# Changing a minibinder against dihydrofolate reductase

The target, dihydrofolate reductase: MKKIIIAAVAENDVIGKDGEIPWHIPKDLQHFKEKTTGHTVVMGRKTFESLPDSFTPLPDRENIVLTRSDFSPKNESVKLANSLDEAWEKAESEKIFIIGGAGIYRQTMSEADKMILTEIHEEYKGDTYFPEFSEENWKEVEREEHREFDFAEYSSN

The starting 64-residue binder: MSKEIEERAEEILKSLLEEFGDDPEEIRDAIEAYAARNAQGGSPKQKDLLEAILRARNKKFFGY

Modelled complex:
């Protein structure tokens, strides 16, 4: 079982502004779909509530929502977990993608095996940030360079 | 309904059409990926924009 953080991050660590990503990189959308389809996605409740009803669950993926509250998702295939350990126990895929938001990224970083980051070559104003991480704990293992962004992969040390 | 949200939704849909083509189901898949990626910001406000993008797609392809 691999726990994989996946995020798109601006040069100044912004991951969102008013619930939107301020950039538009279609290649990153394809990358996200290709990486996560067929596997488990773990998300916070705010992230879940940001999705259209027709995309809860995100199709072709096992959806787990990390929340302390009891709520009834409209589609019963959406799984709830009130702790990280419960989320890992409920996951049926060998790959578990952590897709946000910021609080969930922060909670999971010490337990994640990999990070797959789209690193945007521009700073953006935002209100939501990716947690700082250190080269002592994370080693870059792959980088695909593009003009406006890179696809980078990091492995936990 | 905010006119700003509808205009933003049309702008995003136009960009997705340019990148992914104009097949109704391929665009729905692209909107799904956009929605999932955008959700890393984690705000319920985004839901209105994403629903507007889906409405814009329906209007373009099906007239409703």
């Amino acid at each position: 079982m691999k726990k994989i953080i996946i995020a798109a991050v601006a040069e100044n660590d912004v991951i969102g502004k008013d619930g939107e990503i301020p950039w538009h990189i279609p290649k990153d959308l394809q990358h996200f779909k290709e990486k996560t389809t067929g596997h488990t996605v773990v998300m916070g409740r705010k992230t879940f509530e940001s999705l259209p009803d027709s995309f809860t669950p995100l199709p072709d993926r096992e959806n787990i929502v990390l929340t302390r509250s009891d709520f009834s998702p409209k589609n019963e295939s959406v799984k709830l977990a009130n702790s990280l350990d419960e989320a890992w126990e409920k996951a049926e895929s060998e790959k578990i993608f952590i897709i946000g938001g910021a609080g969930i990224y922060r909670q999971t970083m010490s337990e994640a095996d990999k990070m797959i980051l789209t690193e945007i070559h521009e700073e953006y104003k935002g209100d939501t940030y990716f947690p700082e991480f250190s080269e002592e704990n994370w080693k870059e293992v792959e980088r695909e360079e593009h003009r406006e962004f890179d696809f980078a992969e990091y492995s936990s040390n | 309904m905010s006119k700003e949200i509808e205009e933003r939704a049309e702008e995003i849909l136009k960009s997705l059409l340019e990148e992914f083509g104009d097949d109704p189901e391929e665009i729905r898949d692209a909107i799904e990926a956009y929605a999932a990626r955008n959700a890393q910001g984690g705000s319920p406000k985004q839901k209105d924009l994403l629903e507007a993008i889906l409405r814009a797609r329906n209007k373009k392809f099906f007239g409703y």

The site is a cleft lined by target residues Ala8, Ile15, Ile21, Asp28 and Phe32, flanked by target loops around Gly19 and from Leu51 to Phe55. The binder's second helix lies in this cleft, while its first and third helices meet the edges.

All structures and binding effects here are computed estimates, and confirming them would take experiments. Each round compares a change with the baseline, the best design so far.

## Round 1

Q: What does E19D do in the binder's first helix?

A: It is predicted to strengthen binding. Glu19 rests against target Pro26; Asp19 keeps that contact and adds a hydrogen bond to target His24. The shorter side chain may position its carboxylate better, although the bond is absent from later models. E19D joins the baseline.

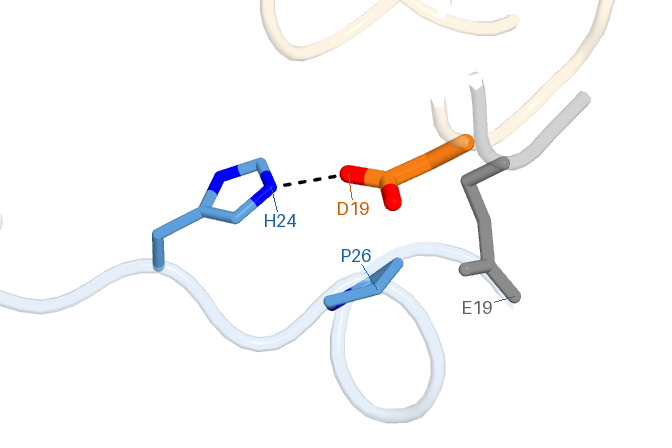
E19D beside target His24 and Pro26, with the old side chain gray, the new one orange and target residues blue. Dashes in these pictures mark polar contacts in a single prediction; some don't hold up in repeat predictions, and the text doesn't count them.

## Round 2

Q: How does Q40P fare in the binder's second helix?

A: Predicted binding is greatly reduced. Gln40 hydrogen-bonds to the backbone of target Ala8 and Ile15 and touches Ile21 and Tyr105. Proline gives all this up and only grazes target Thr47 and Thr128. Lacking a backbone NH, it may also disturb the helix.

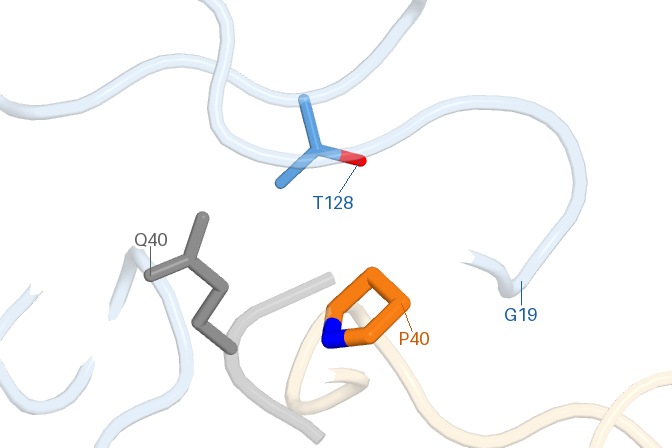
Q40P near target Gly19 and Thr128, with the old binder superimposed on the new pose.

## Round 3

Q: What follows from A36L, also in the second helix?

A: This design is expected to be a much weaker binder. Both side chains contact target Phe32 and Leu58, but with leucine, binder Arg28 loses target Phe55 and binder Tyr34 loses target Leu29. The hydrophobic chemistry matches, so the likely problem is bulk displacing the helix.

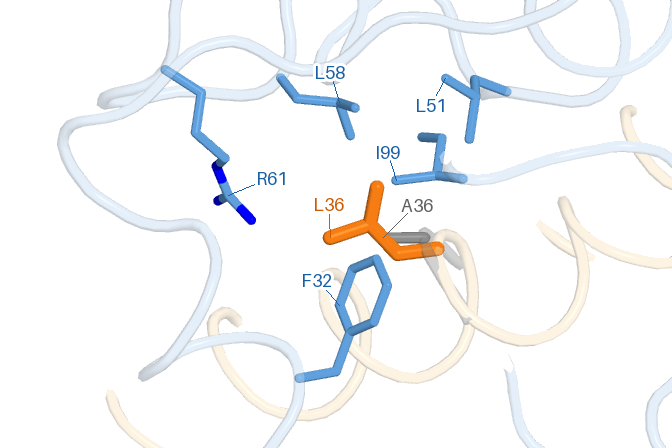
A36L among target Phe32, Leu51, Leu58, Arg61 and Ile99.

## Round 4

Q: What is the effect of G42L, in the loop after the binder's second helix?

A: It is predicted to impair binding severely. Gly42 hardly meets the target, whereas Leu42 contacts target Ser50 and hydrogen-bonds to it through its own backbone. Other contacts appear, but binder Arg8 loses its salt bridge to target Glu20, and binder Phe20 and Tyr34 leave target Leu29. Glycine's small size or flexibility may let the binder seat properly.

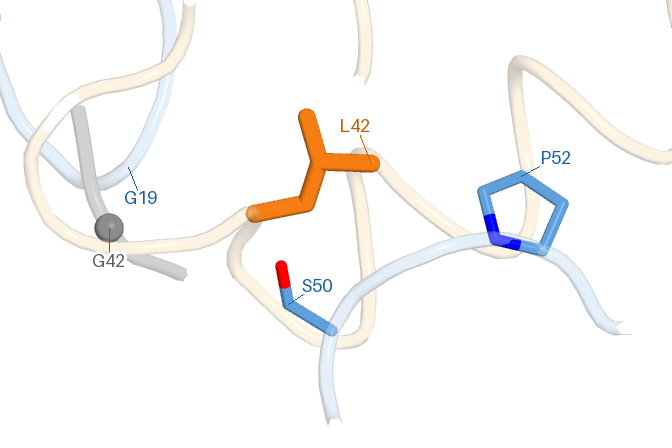
G42L near target Gly19, Ser50 and Pro52, with the old binder overlaid on the new pose.

## Round 5

Q: How does Q46S affect the design, at the start of its third helix?

A: The variant is predicted to bind better. Gln46 simply leans on target Gly19, while serine also hydrogen-bonds to its backbone and touches target Ser50. Neighboring contacts shift too, but a short hydroxyl side chain appears to suit this gap. Q46S is carried forward.

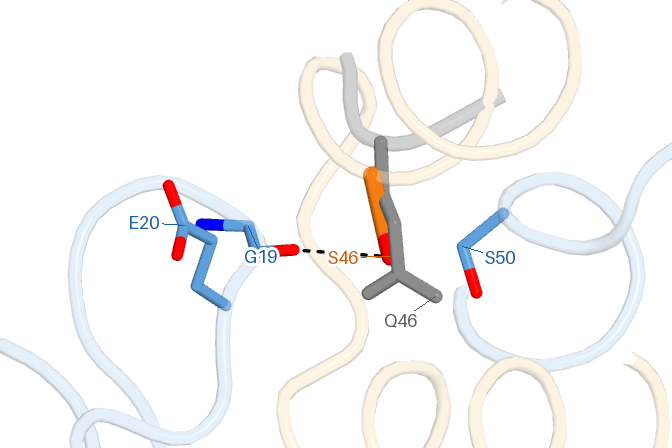
Q46S with target Gly19, Glu20 and Ser50.

## Round 6

Q: What happens with R28N, early in the binder's second helix?

A: Predicted binding is essentially unchanged. Arginine lies against target Phe55, which asparagine scarcely reaches. That contact seems to matter little, perhaps because binder Ile31, Glu32 and Leu54 also cover the ring. The baseline keeps Arg28.

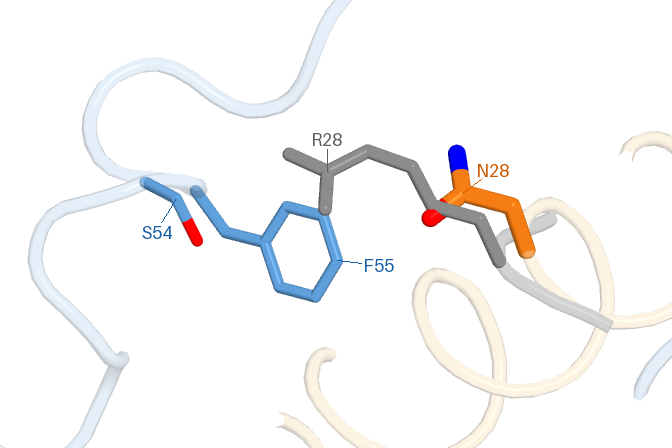
R28N beside target Ser54 and Phe55.

## Round 7

Q: What does S46H do in the third helix?

A: It is predicted to weaken binding. Histidine trades serine's hydrogen bond to the target Gly19 backbone for one to the Asp18 backbone, and touches target Glu20 instead of Ser50. Binder Ala35 also loses target Phe55, suggesting that the ring shifts the fit. Ser46 stays.

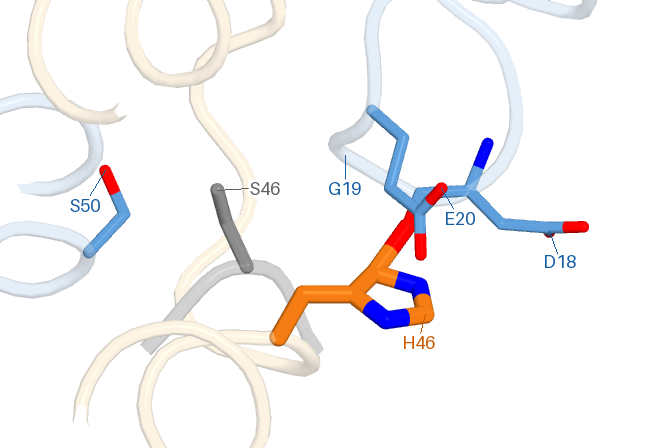
S46H with target Asp18, Gly19, Glu20 and Ser50.

## Round 8

Q: How does the binder respond to Q40L in its second helix?

A: It is predicted to bind far worse. Leucine contacts target Gly100 and Tyr105, but its side chain cannot reproduce glutamine's hydrogen bonds to the target backbone at Ala8 and Ile15. Together with Q40P, this suggests that the pocket needs a polar partner.

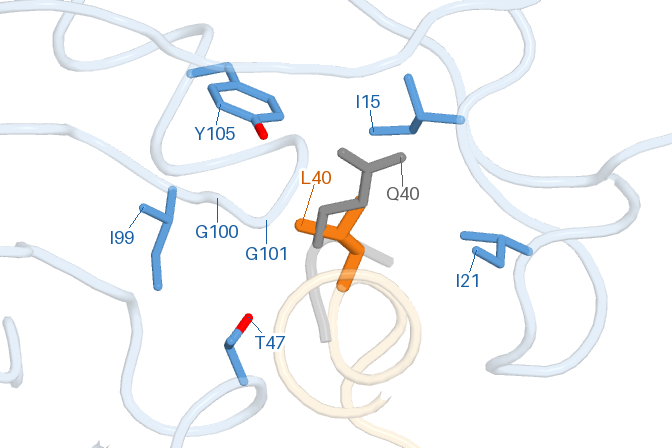
Q40L among target residues including Ile15, Ile21, Gly100 and Tyr105.

## Round 9

Q: What comes of A39H at the neighboring binder position?

A: Predicted binding is sharply reduced. Histidine retains alanine's backbone hydrogen bond to target Thr47 and contact with Leu51, and adds a bond to the target Ser50 backbone. However, binder Lys45 loses its salt bridge to target Asp18, and binder Ala35 loses target Pro52. Accommodating the ring probably costs more than its contacts return.

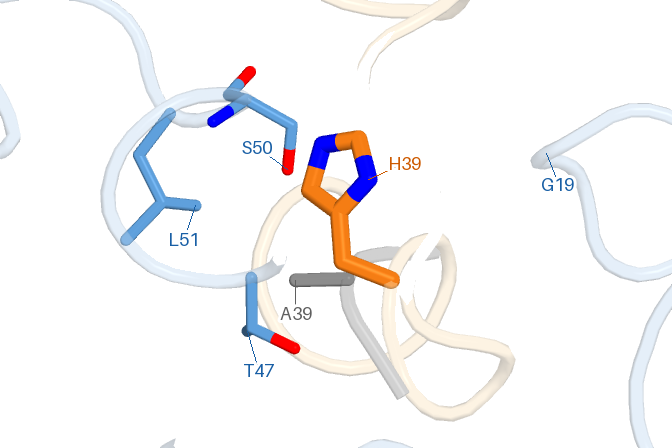
A39H with target Gly19, Thr47, Ser50 and Leu51.

## Round 10

Q: How does S46F fare in the third helix?

A: It is expected to make a far weaker binder. Phenylalanine rests on target Glu20 and forfeits the hydrogen bond to target Gly19. Farther away, the salt bridge from binder Glu32 to target Arg61 disappears. Serine outperforms glutamine, histidine and phenylalanine here, which points to a preference for a small polar group.

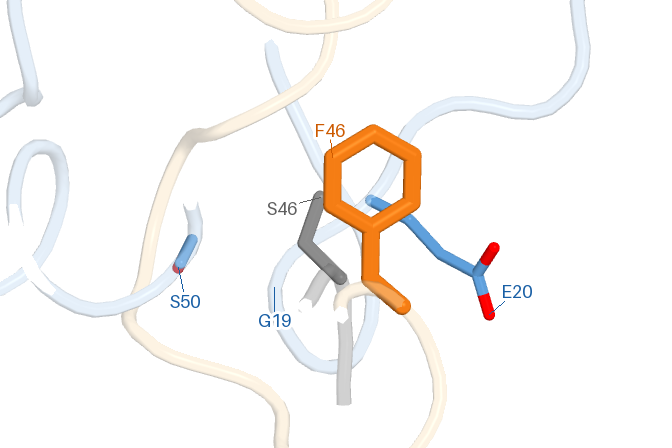
S46F beside target Gly19, Glu20 and Ser50.

## Round 11

Q: What is the effect of N38R in the binder's second helix?

A: This change is predicted to impair binding. Asn38 hydrogen-bonds to the backbone of target Ile21; arginine bonds to that of Gly19 instead. Both touch target Glu20, but the added positive charge yields no salt bridge. The compact amide probably fits this loop better.

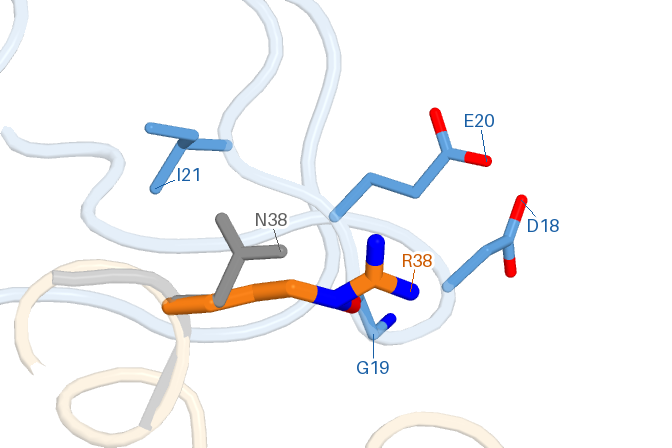
N38R along target Asp18, Gly19, Glu20 and Ile21.

## Round 12

Q: What happens with D19I in the binder's first helix?

A: The design is predicted to bind worse. Isoleucine touches target Pro26, as aspartate does. Some contacts form elsewhere, while the salt bridge from binder Lys45 to target Asp18 and a backbone hydrogen bond from binder Lys47 to target Ser50 are lost. The local contacts offer no clear cause.

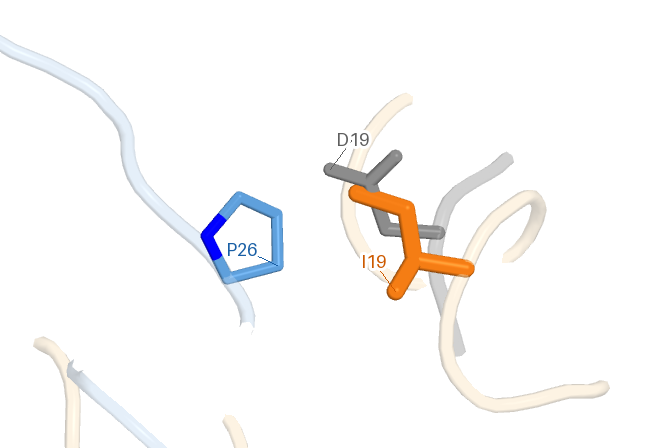
D19I next to target Pro26.

## Round 13

Q: What does D19L do at the same position?

A: Predicted binding is reduced. Leucine preserves the contact with target Pro26 and nothing is lost elsewhere, so contacts do not explain the result. With isoleucine and glutamate also trailing aspartate, this position may favor a short, polar side chain. Asp19 stays.

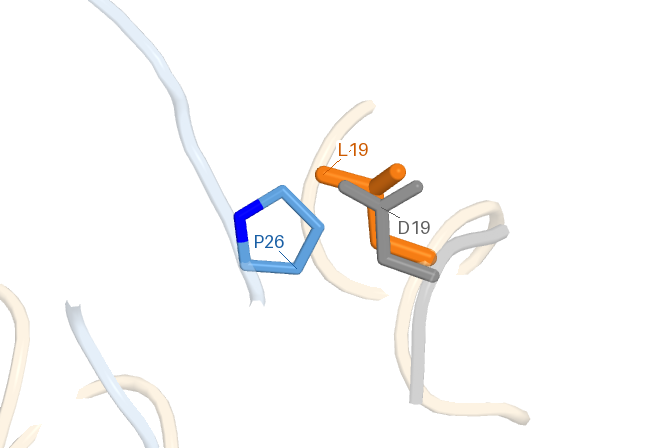
D19L next to target Pro26.

## Round 14

Q: How does G41Q fare at the end of the binder's second helix?

A: It is predicted to improve binding. Glycine only brushes target Ile15 and Thr128. Glutamine fits against target Gly16, Gly19 and Thr128 and hydrogen-bonds to the target backbone at Lys17, Gly19 and Glu20. Its amide apparently fills unused space while satisfying the loop's polar groups. G41Q enters the baseline.

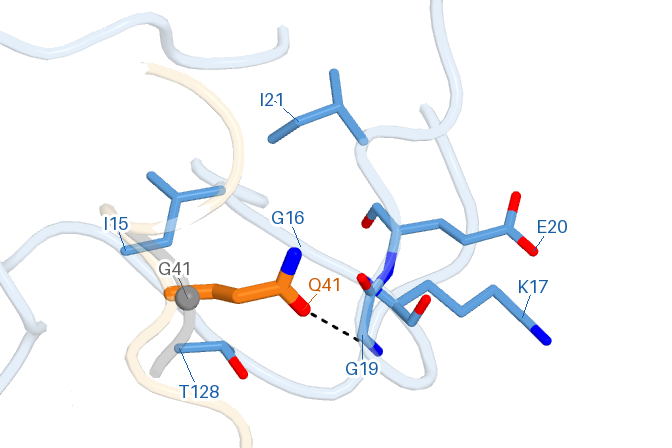
G41Q with target Ile15 through Ile21 and Thr128.

## Round 15

Q: What follows from A33S, midway along the second helix?

A: The variant is expected to bind about equally well. Alanine and serine both sit against target Leu29, and the hydroxyl gains no hydrogen bond to the target. Either small residue seems acceptable, and the baseline retains Ala33.

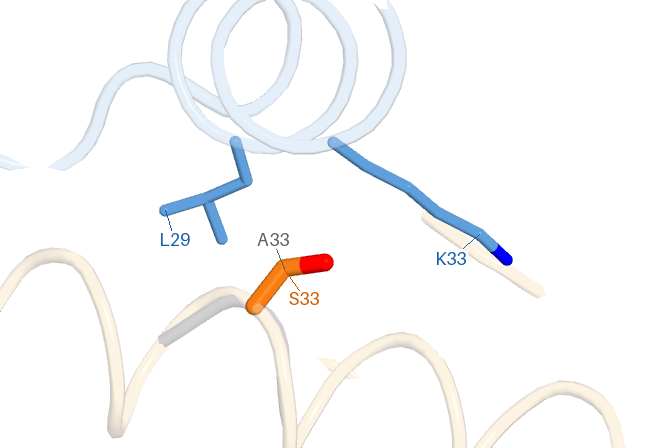
A33S near target Leu29 and Lys33.

## Round 16

Q: What is the effect of R28K in that helix?

A: Predicted binding stays about the same. Lysine keeps the positive charge and the contact with target Phe55. Alongside R28N, this suggests a tolerant position. Arg28 remains.

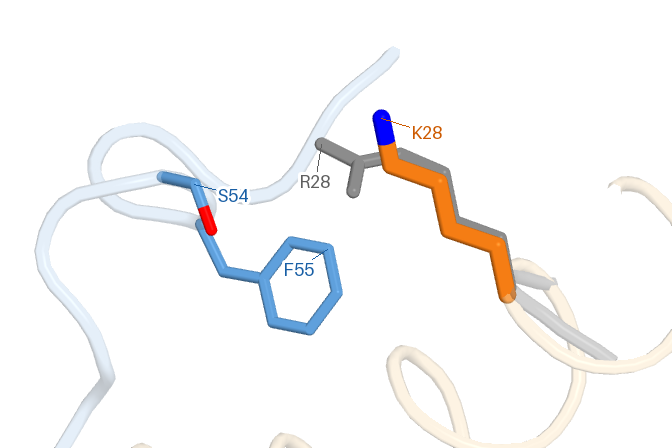
R28K beside target Ser54 and Phe55.

## What this target wants from a binder

The best design carries E19D + Q46S + G41Q. It is expected to be a much stronger binder than the start, and its interface is modelled with confidence.

Its sequence: MSKEIEERAEEILKSLLEDFGDDPEEIRDAIEAYAARNAQQGSPKSKDLLEAILRARNKKFFGY

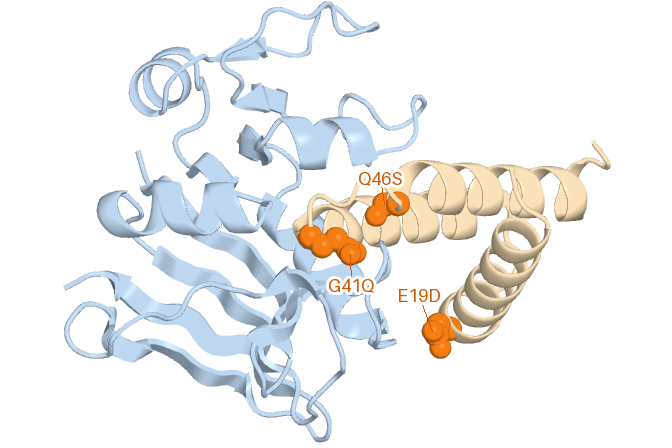
The final complex, with the target pale blue, the binder pale orange and the side chains of E19D + Q46S + G41Q as orange spheres.

The predictions favor polar side chains sized to reach the target's backbone: on the binder, glutamine at 40 inside the cleft, with asparagine at 38, glutamine at 41 and serine at 46 along the target's Gly19 loop. At binder position 19, aspartate is preferred among the residues tried.

Untested positions also support the modelled interface. Binder Arg37, Glu32 and Arg8 form salt bridges with target Asp28, Arg61 and Glu20, respectively, while binder Ile31, Ala35, Leu50 and Leu54 cover the hydrophobic patch at target Pro52 and Phe55.

The predictions also favor keeping binder Ala36, Ala39 and Gly42 small, and avoiding rings at 46, arginine at 38, and nonpolar replacements at 19 or 40. Positions 28 and 33 tolerate the changes tried. Added bulk appears to pay only where there is room for it and existing contacts survive.